# A minibinder on an actinomycete pyridoxamine 5'-phosphate oxidase domain protein

Target, a pyridoxamine 5'-phosphate oxidase N-terminal domain-containing protein from an Actinomycetota bacterium: MNLLDFASKEYVILTTYKRDGTPIPTVVWIAQHENYLVVTTSNNAGKVKRIRNNSEVTLCETNRSGTERLTEEFVAQGYEVLDEKEKLSGVSAIRSKYGAVGKAMTQGPMDNRSILKITELTE

Starting binder, 71 residues: GLLSVREISRRMAILYRNFGVSDEEAEEIVREVEEELAEEDYSEEDPGDREDFVRMLFLDAMDDAARRKAQ

A model of the two together, with the target as the first chain:
């Protein structure tokens, strides 16, 4: 399984880690932009804070409620997108994949939304 | 603190109305989301993470309801 295989998954568990290594799973929508994946989230979400401290993440396909593990875990890296044009591109990718619900999720001031960039793990 | 499911629903109401969901249907969806969250231990969960998840559950449920009515 490759990173971009997750681009077609409706729901993904994005696991981020506390400083002490505790895994914190959250269910996210995910989309492809260029050769990486993007996740939309509130700018004050714990996953954003955790990624700033530790960029290692794991991906696993799930159902809507996050109660089923449908794939093996895939280790990757996550980064907060800071460039405003890149954020808007990530929002467009989410809206293109999820349609009306993606548009509703990403409406409002961009200052209240964060886009996470998910890339392959580097050495 | 944590926002209740009902408070999150109120903040999103104008966006959800685009799906053509009645107030009665929205109330039922609030109860369904409350029940789903009660099955999980969210006591140590970050408020922002929880809010994101609740918003996703609401939007999916609203979209499902709208699709059924459009048949």
């Amino acid at each position: 399984m490759n990173l971009l295989d997750f681009a077609s998954k409706e729901y993904v568990i994005l696991t981020t880690y506390k400083r002490d290594g505790t895994p914190i799973p959250t269910v996210v929508w995910i989309a492809q932009h260029e050769n990486y994946l993007v996740v939309t989230t509130s700018n004050n979400a714990g996953k954003v804070k955790r990624i700033r401290n530790n960029s290692e993440v794991t991906l696993c396909e799930t159902n809507r409620s996050g109660t089923e593990r449908l794939t093996e875990e895939f280790v990757a890296q996550g980064y907060e997108v800071l460039d405003e044009k890149e954020k808007l591109s990530g929002v467009s990718a989410i809206r293109s994949k999820y349609g009306a619900v993606g548009k509703a999720m990403t409406q409002g001031p961009m200052d209240n939304r964060s886009i996470l960039k998910i890339t392959e793990l580097t050495e | 603190g944590l926002l209740s499911v009902r408070e999150i629903s109120r903040r999103m109401a104008i966006l959800y109305r685009n799906f053509g969901v009645s107030d009665e249907e929205a109330e039922e969806i609030v109860r369904e989301v409350e029940e789903e969250l009660a099955e999980e231990d969210y006591s140590e969960e970050d408020p922002g993470d929880r809010e994101d998840f609740v918003r996703m559950l609401f939007l999916d449920a609203m979209d499902d309801a709208a699709r059924r009515k459009a048949q």

The target site combined a basic patch (Lys47, Arg50, Arg113), a largely nonpolar surface (Tyr11, Val27, Trp29, Val101, Met105) and a loop bearing Arg64 and Ser65. The binder met it mainly through helix 3. All structures and outcomes here were a model's predictions, not laboratory measurements. Each mutant was made from the running best and compared with it; swapped residues always belonged to the binder.

## Helix 3 and the basic patch

The first mutant combined Asp52Lys and Asp64Pro. Asp52 had hydrogen-bonded to target Thr41 and Ser42 and formed salt bridges with Lys47 and Arg113, while Asp64 had paired with target Arg64. By the model, this mutant was far less likely to bind, and it had no reliable placement. Lysine presumably met repulsion in the basic patch, and proline may have disrupted the helix.

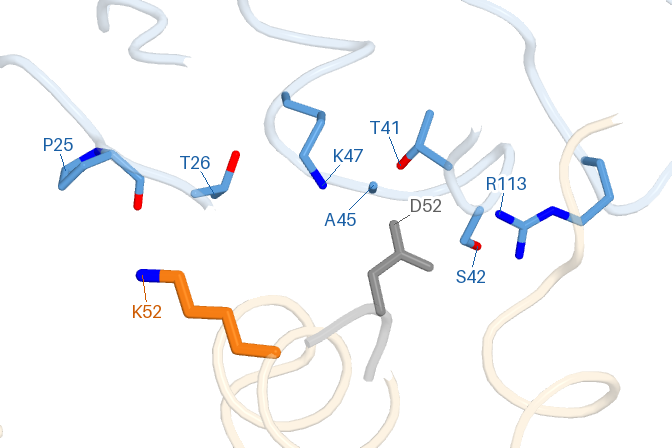
Asp52Lys laid onto the earlier pose near target Thr41, Lys47 and Arg113, with the old side chain gray, the new one orange and target residues blue. These views use one predicted model apiece and draw its polar contacts as dashes; the discussion ignores those that don't recur across predictions.

Arg55Glu came with Asp64Glu. Arg55 had lain against target Met105 and hydrogen-bonded to its backbone, despite the like charge of Arg113 nearby; Asp64 had bridged to target Arg64. Binding was predicted to be far worse, and no dependable pose emerged. Arginine's backbone bond may have outweighed the repulsion, though the two swaps could not be separated.

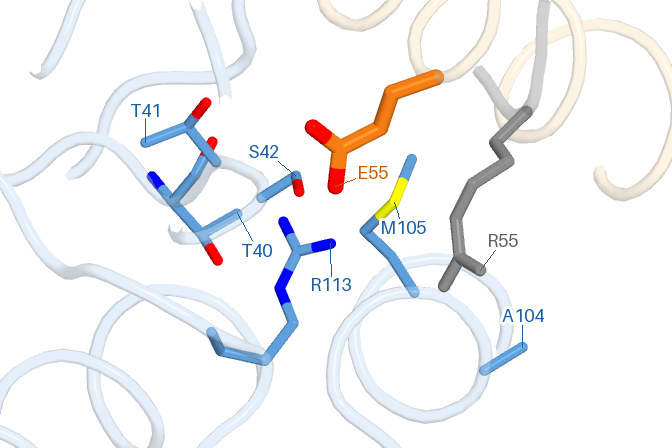
Arg55Glu laid onto the earlier pose near target Met105 and Arg113.

Asp52Tyr replaced the acid facing target Lys47 and Arg113, while Ala61Pro altered a residue without steady target contact. The pair was predicted to destabilize the complex severely, leaving its arrangement uncertain. Either the lost charge or a mid-helix proline could have been responsible.

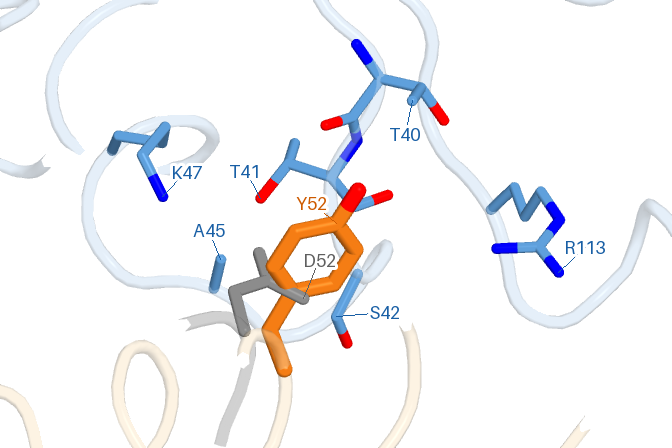
Asp52Tyr beside target Thr41, Ser42, Lys47 and Arg113.

## Helix 2 and the contact face of helix 3

Glu36Asp shortened a side chain resting on target Ser65, and Phe58Met changed one with no lasting target contact. A stronger binder was expected, and this became the running best. Asp36 still touched Ser65, Met58 stayed off the target, and binder Asp46 lost its salt bridge to target Lys49. The contacts did not explain the gain.

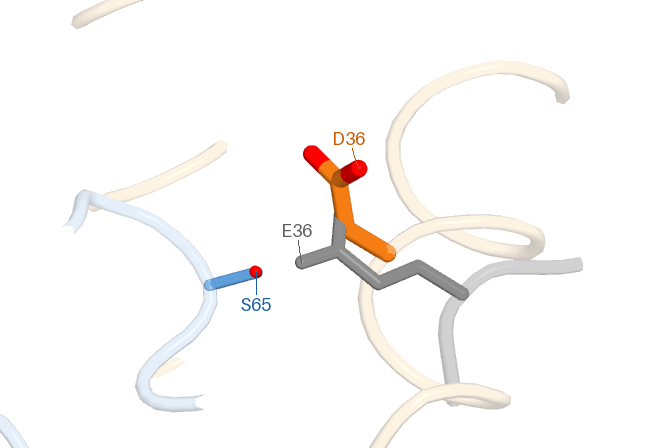
Glu36Asp beside target Ser65.

The next mutant carried Tyr42Ile, Asp52Gln and Met56Phe. Tyr42 had touched target Pro25, Asp52 had bonded to Thr41, Ser42 and Lys47, and Met56 had nestled among Tyr11, Val27, Val28 and Trp29. It was predicted to bind far worse and could not be placed with confidence. Glutamine could form hydrogen bonds but lacked the charge, and a rigid ring at 56 may have fitted poorly.

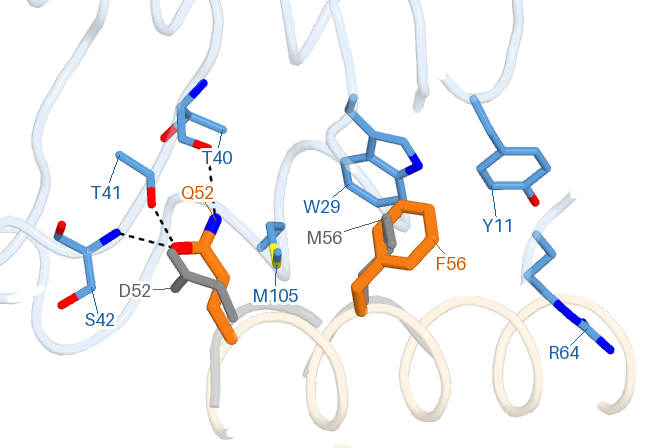
Asp52Gln and Met56Phe near target Thr41, Ser42, Tyr11 and Trp29.

Asp49Tyr was paired with Met56Val. Asp49 had bonded to the backbone of target Gly46 and Lys47 and formed salt bridges with Lys47 and Arg50; Met56 had contacted the Tyr11 and Trp29 surface. The model judged binding much less likely and found no convincing pose. Tyrosine probably could not replace a compact carboxylate that served both backbone and charges, and valine may have been too short.

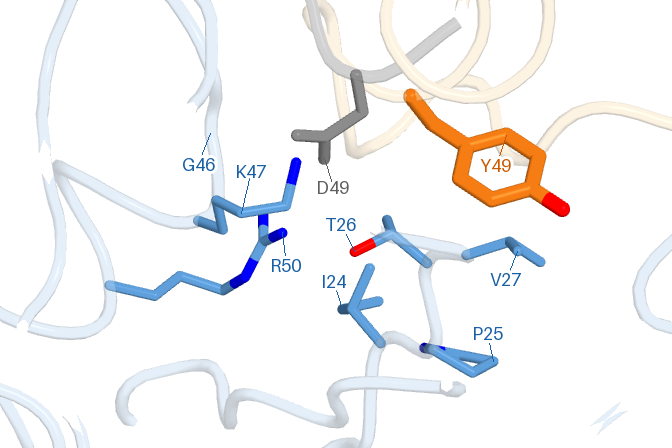
Asp49Tyr beside target Gly46, Lys47 and Arg50.

Asp49Gln put an amide in that same network, while Asp63Ile replaced an acid resting on target Val101. A much weaker binder was expected, again without a settled pose. Since isoleucine seemed a reasonable neighbor for valine, the missing charge at 49 was the likelier cause.

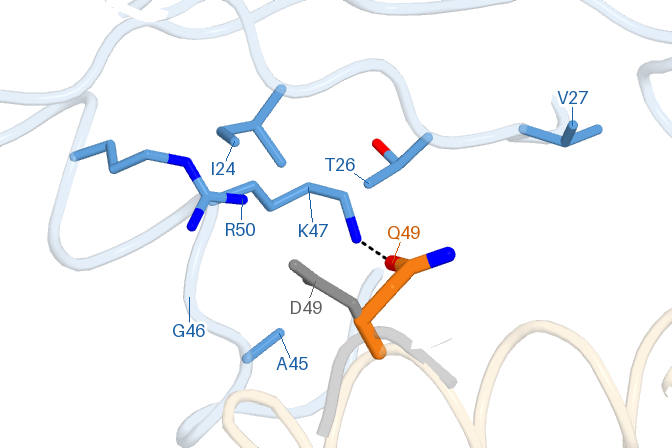
Asp49Gln beside target Thr26, Gly46, Lys47 and Arg50.

Asp36Ile and Asp63Gln replaced acids lying against target Ser65 and Val101, respectively. Together they were predicted to stabilize the complex, and both were carried forward. Each new residue kept the same partner. Neither acid had formed a salt bridge with the target, so removing them may have lowered the cost of shedding water at the interface.

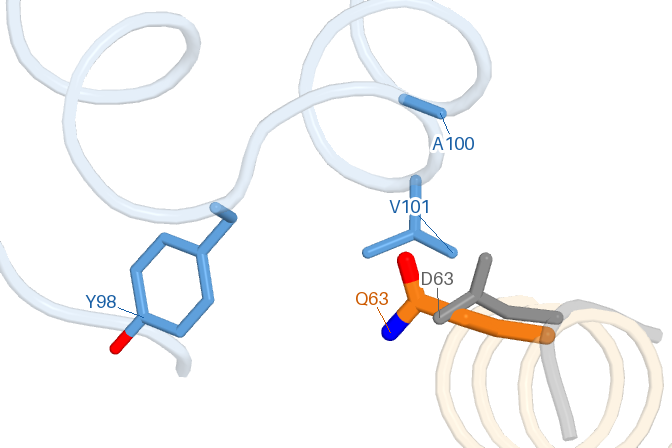
Asp63Gln near target Tyr98, Ala100 and Val101.

## The Tyr11 and Val101 side

Leu59Met accompanied Asp60Trp. Leu59 had contacted target Trp29, Val101, Ala104 and Met105, and Asp60 had made a hydrogen bond to Tyr11 and a salt bridge to Arg64. Predicted binding was far worse. Met59 kept the same neighbors, while Trp60 spread across target Glu10, Tyr11, Trp29 and Arg64 without either polar bond. Broader contact apparently did not repay that loss.

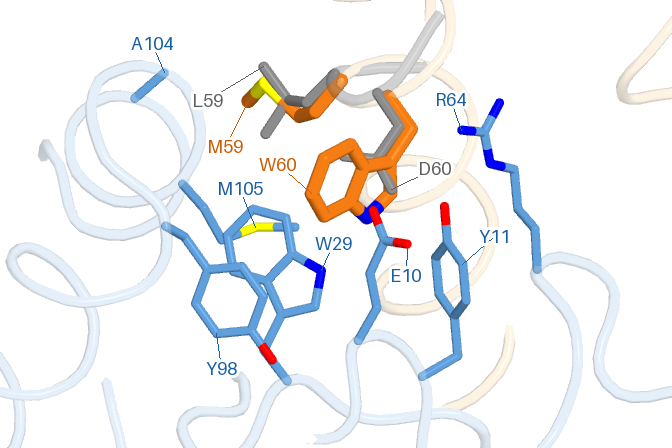
Asp60Trp and Leu59Met near target Tyr11, Trp29, Arg64 and Met105.

Phe19Thr changed a helix 1 residue lying on target Ala100 and Val101, and Ile36Tyr changed the one on Ser65. This mutant was far less likely to bind, by the model. Tyr36 gained a hydrogen bond to Ser65, but Thr19 made no steady contact, suggesting that the lost nonpolar cover mattered more.

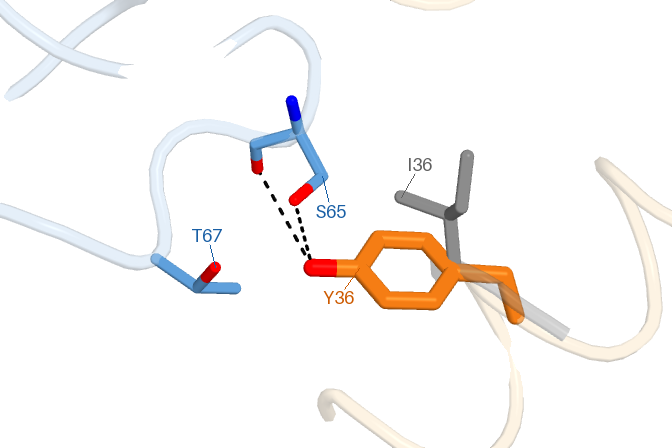
Ile36Tyr near target Ser65 and Thr67.

Phe53Asp and Gln63Phe followed. Phe53 had rested on target Val27 and Ser65, and Gln63 on Val101. The swaps were predicted to destabilize the complex greatly. Asp53 only grazed Val27; Phe63 stayed on Val101, but binder Phe19 lost both Ala100 and Val101. A charge probably suited Val27 poorly, and the new ring may have crowded Phe19 out.

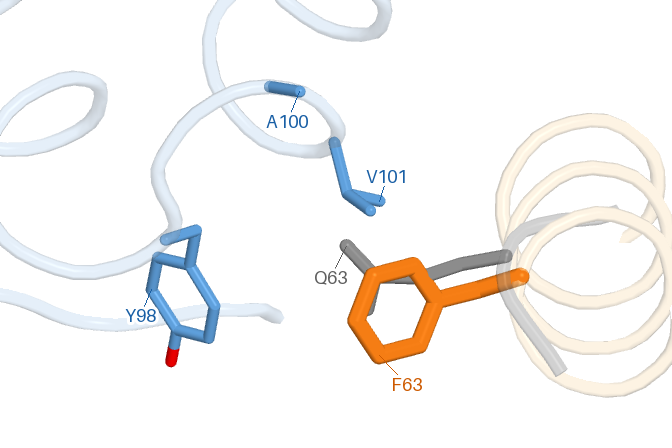
Gln63Phe near target Tyr98, Ala100 and Val101.

Leu15Ser, Ser43Gly and Met56Ile were tried together. Leu15 had touched target Ala104, Ser43 nothing consistently, and Met56 the group of Tyr11, Val27 and Trp29. Predicted binding was essentially unchanged, so none was kept. Ser15 only brushed Ala104, and Gly43 remained uninvolved. Ile56 exchanged target Val27 for Val28 and Met105, apparently a workable nonpolar substitute.

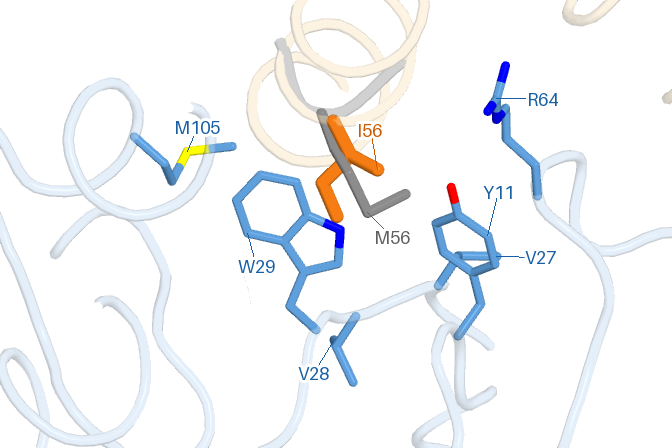
Met56Ile among target Tyr11, Val27, Val28, Trp29 and Met105.

Another mutant joined Glu40Tyr, Asp60Ile and Gln63Tyr. Glu40 had skimmed the target's Ser65 loop, Asp60 had bonded to Tyr11 and Arg64, and Gln63 had touched Val101. It was expected to be a weaker binder. Tyr40 scarcely reached target Pro25, and Ile60 kept its neighbors without the polar bonds. Tyr63 covered target Ala100 and Val101 as binder Phe19 shifted to Ala104. Both the lost bonds and that displacement echoed earlier losses and may have contributed.

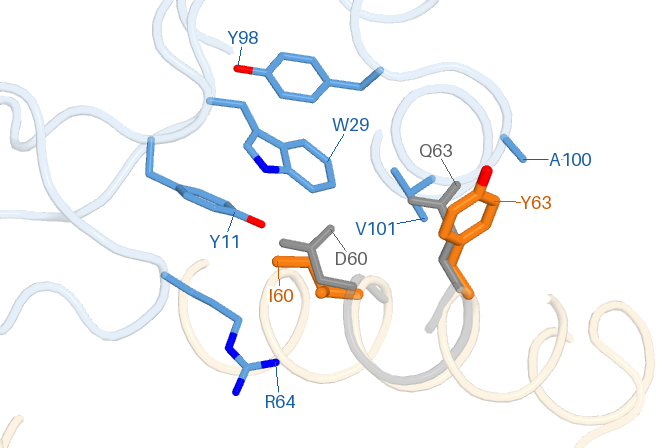
Asp60Ile and Gln63Tyr near target Tyr11, Arg64, Ala100 and Val101.

## Val27 and the Arg64 loop

Leu15Ser returned with Gly48Ala and Phe53Tyr. Leu15 had contacted target Ala104, Gly48 had hardly reached Asn44 and Ala45, and Phe53 had lain on Val27 and Ser65. The mutant was predicted to bind better and became the running best. Ser15 made little contact, but Ala48 settled against target Asn44 and Ala45, and Tyr53 kept Val27 while hydrogen-bonding to the backbone of Arg64 and Ser65. The added hydroxyl and the helix-favoring alanine were both plausible contributors.

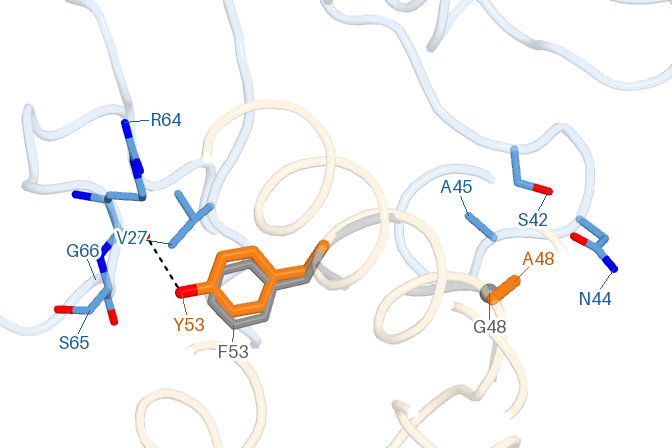
Phe53Tyr and Gly48Ala near target Val27, Asn44, Ala45, Arg64 and Ser65.

Glu40His changed the residue skimming the target's Ser65 loop, and Met56Ile the one on Tyr11, Val27, Val28 and Trp29. By the model, binding was about as likely as before, and the running best stood. His40 bonded to the Ser65 backbone, whereas Ile56 lost Val27 and binder Asp52 lost its bridge to target Arg113. The gains and losses may have canceled.

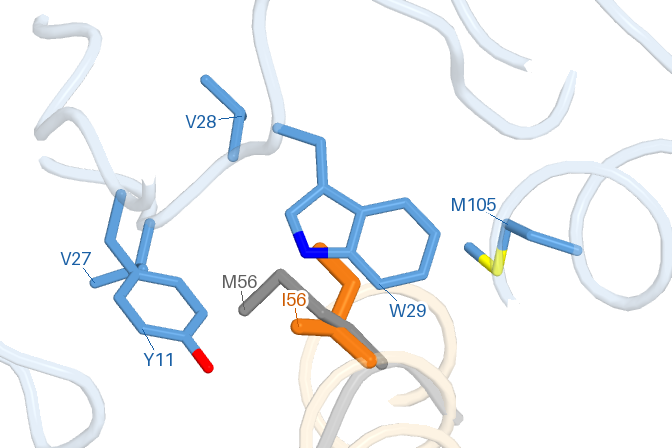
Met56Ile beside target Tyr11, Val27, Val28 and Trp29.

Glu40Gly, Tyr53Ser and Met56Glu replaced, in turn, a light contact with the target's Ser65 loop, the ring linking Val27 to that loop, and the side chain amid Tyr11 and Trp29. A far weaker binder was expected. Gly40 remained marginal, Ser53 lost the backbone bonds and nearly all contact with Val27, and Glu56 touched only Trp29 and Met105. Small or charged residues probably served this nonpolar surface badly.

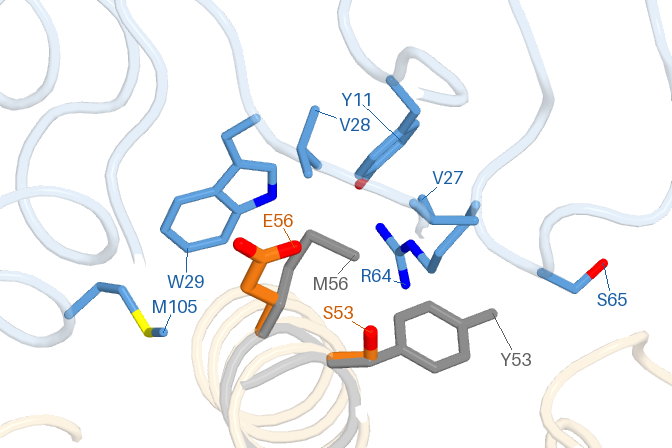
Met56Glu and Tyr53Ser near target Tyr11, Val27, Trp29 and Ser65.

Glu39Leu altered a residue with no steady target partner, and Asp64Arg reversed the charge paired with target Arg64. The predicted stability of the complex hardly moved, and neither swap was retained. Leu39 reached target Thr67. The new arginine sat near a like charge, but binder Glu32 took up a salt bridge with target Arg64, perhaps compensating.

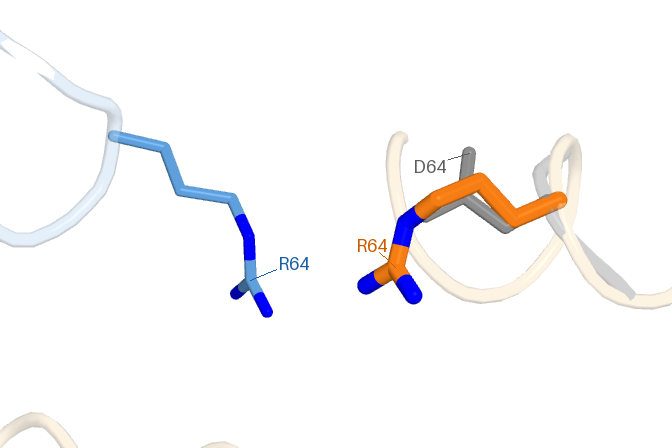
Binder swap Asp64Arg beside target Arg64.

Asp52Glu lengthened the acid bonded to target Thr41, Ser42 and Arg113, while Tyr53Val shrank the residue on Val27 and the Arg64 loop. This mutant was predicted to bind about equally well and was not adopted. Glu52 lost the hydrogen bonds but kept the Arg113 bridge, suggesting that charge mattered more than length. Val53 made only faint contact with Val27. New bonds from binder Asp46 to target Arg50 and from binder Arg55 to the Met105 backbone may have offset the losses.

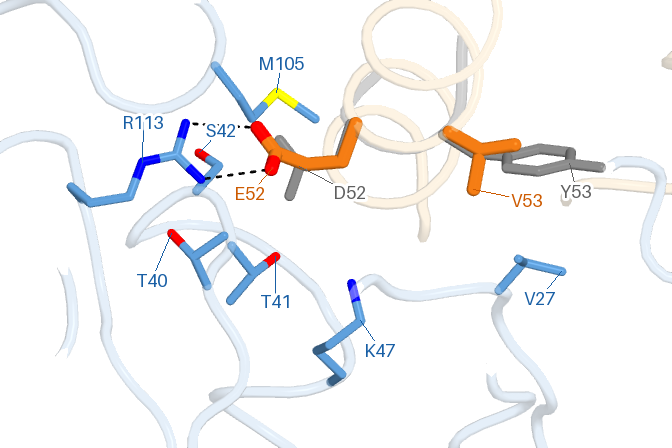
Asp52Glu and Tyr53Val near target Val27, Thr41, Ser42 and Arg113.

## The whole interface

The best design carried Leu15Ser, Glu36Ile, Gly48Ala, Phe53Tyr, Phe58Met and Asp63Gln. It was predicted to bind far better than the start, with a confidently modelled interface.

Its sequence: GLLSVREISRRMAISYRNFGVSDEEAEEIVREVEEILAEEDYSEEDPADREDYVRMLMLDAMQDAARRKAQ

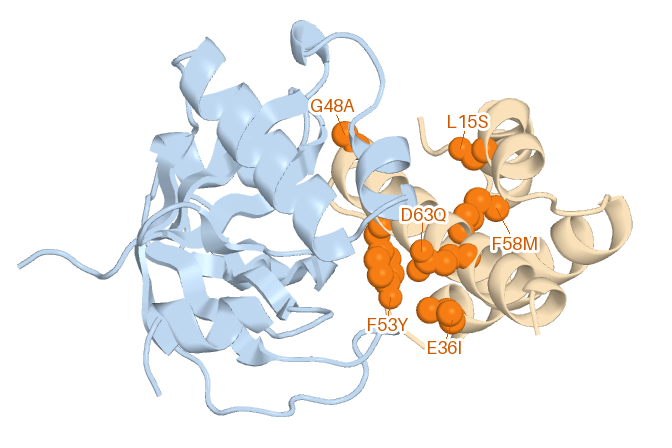
The final complex, with the target pale blue, the binder pale orange and side chains differing from the start as orange spheres.

Because swaps always came in groups, preferences at single positions remained inferences. The predictions favored acids at binder positions 49 and 52, facing the target's basic patch, and Asp60 against target Tyr11 and Arg64. They favored nonpolar cover from binder Phe19 and Leu59 around target Val101, and methionine or isoleucine at 56 against Tyr11 and Trp29. At 53, tyrosine offered both cover and backbone bonds, though valine was tolerated alongside Glu52. Alanine at 48 and uncharged residues at 36 and 63 accompanied gains, while the salt bridge from 64 appeared replaceable.

The predictions argued against removing the charge at 49, 52 or 60, placing acids at 53, 55 or 56, shrinking Phe19 or setting an aromatic ring near it at 63, and putting proline in helix 3.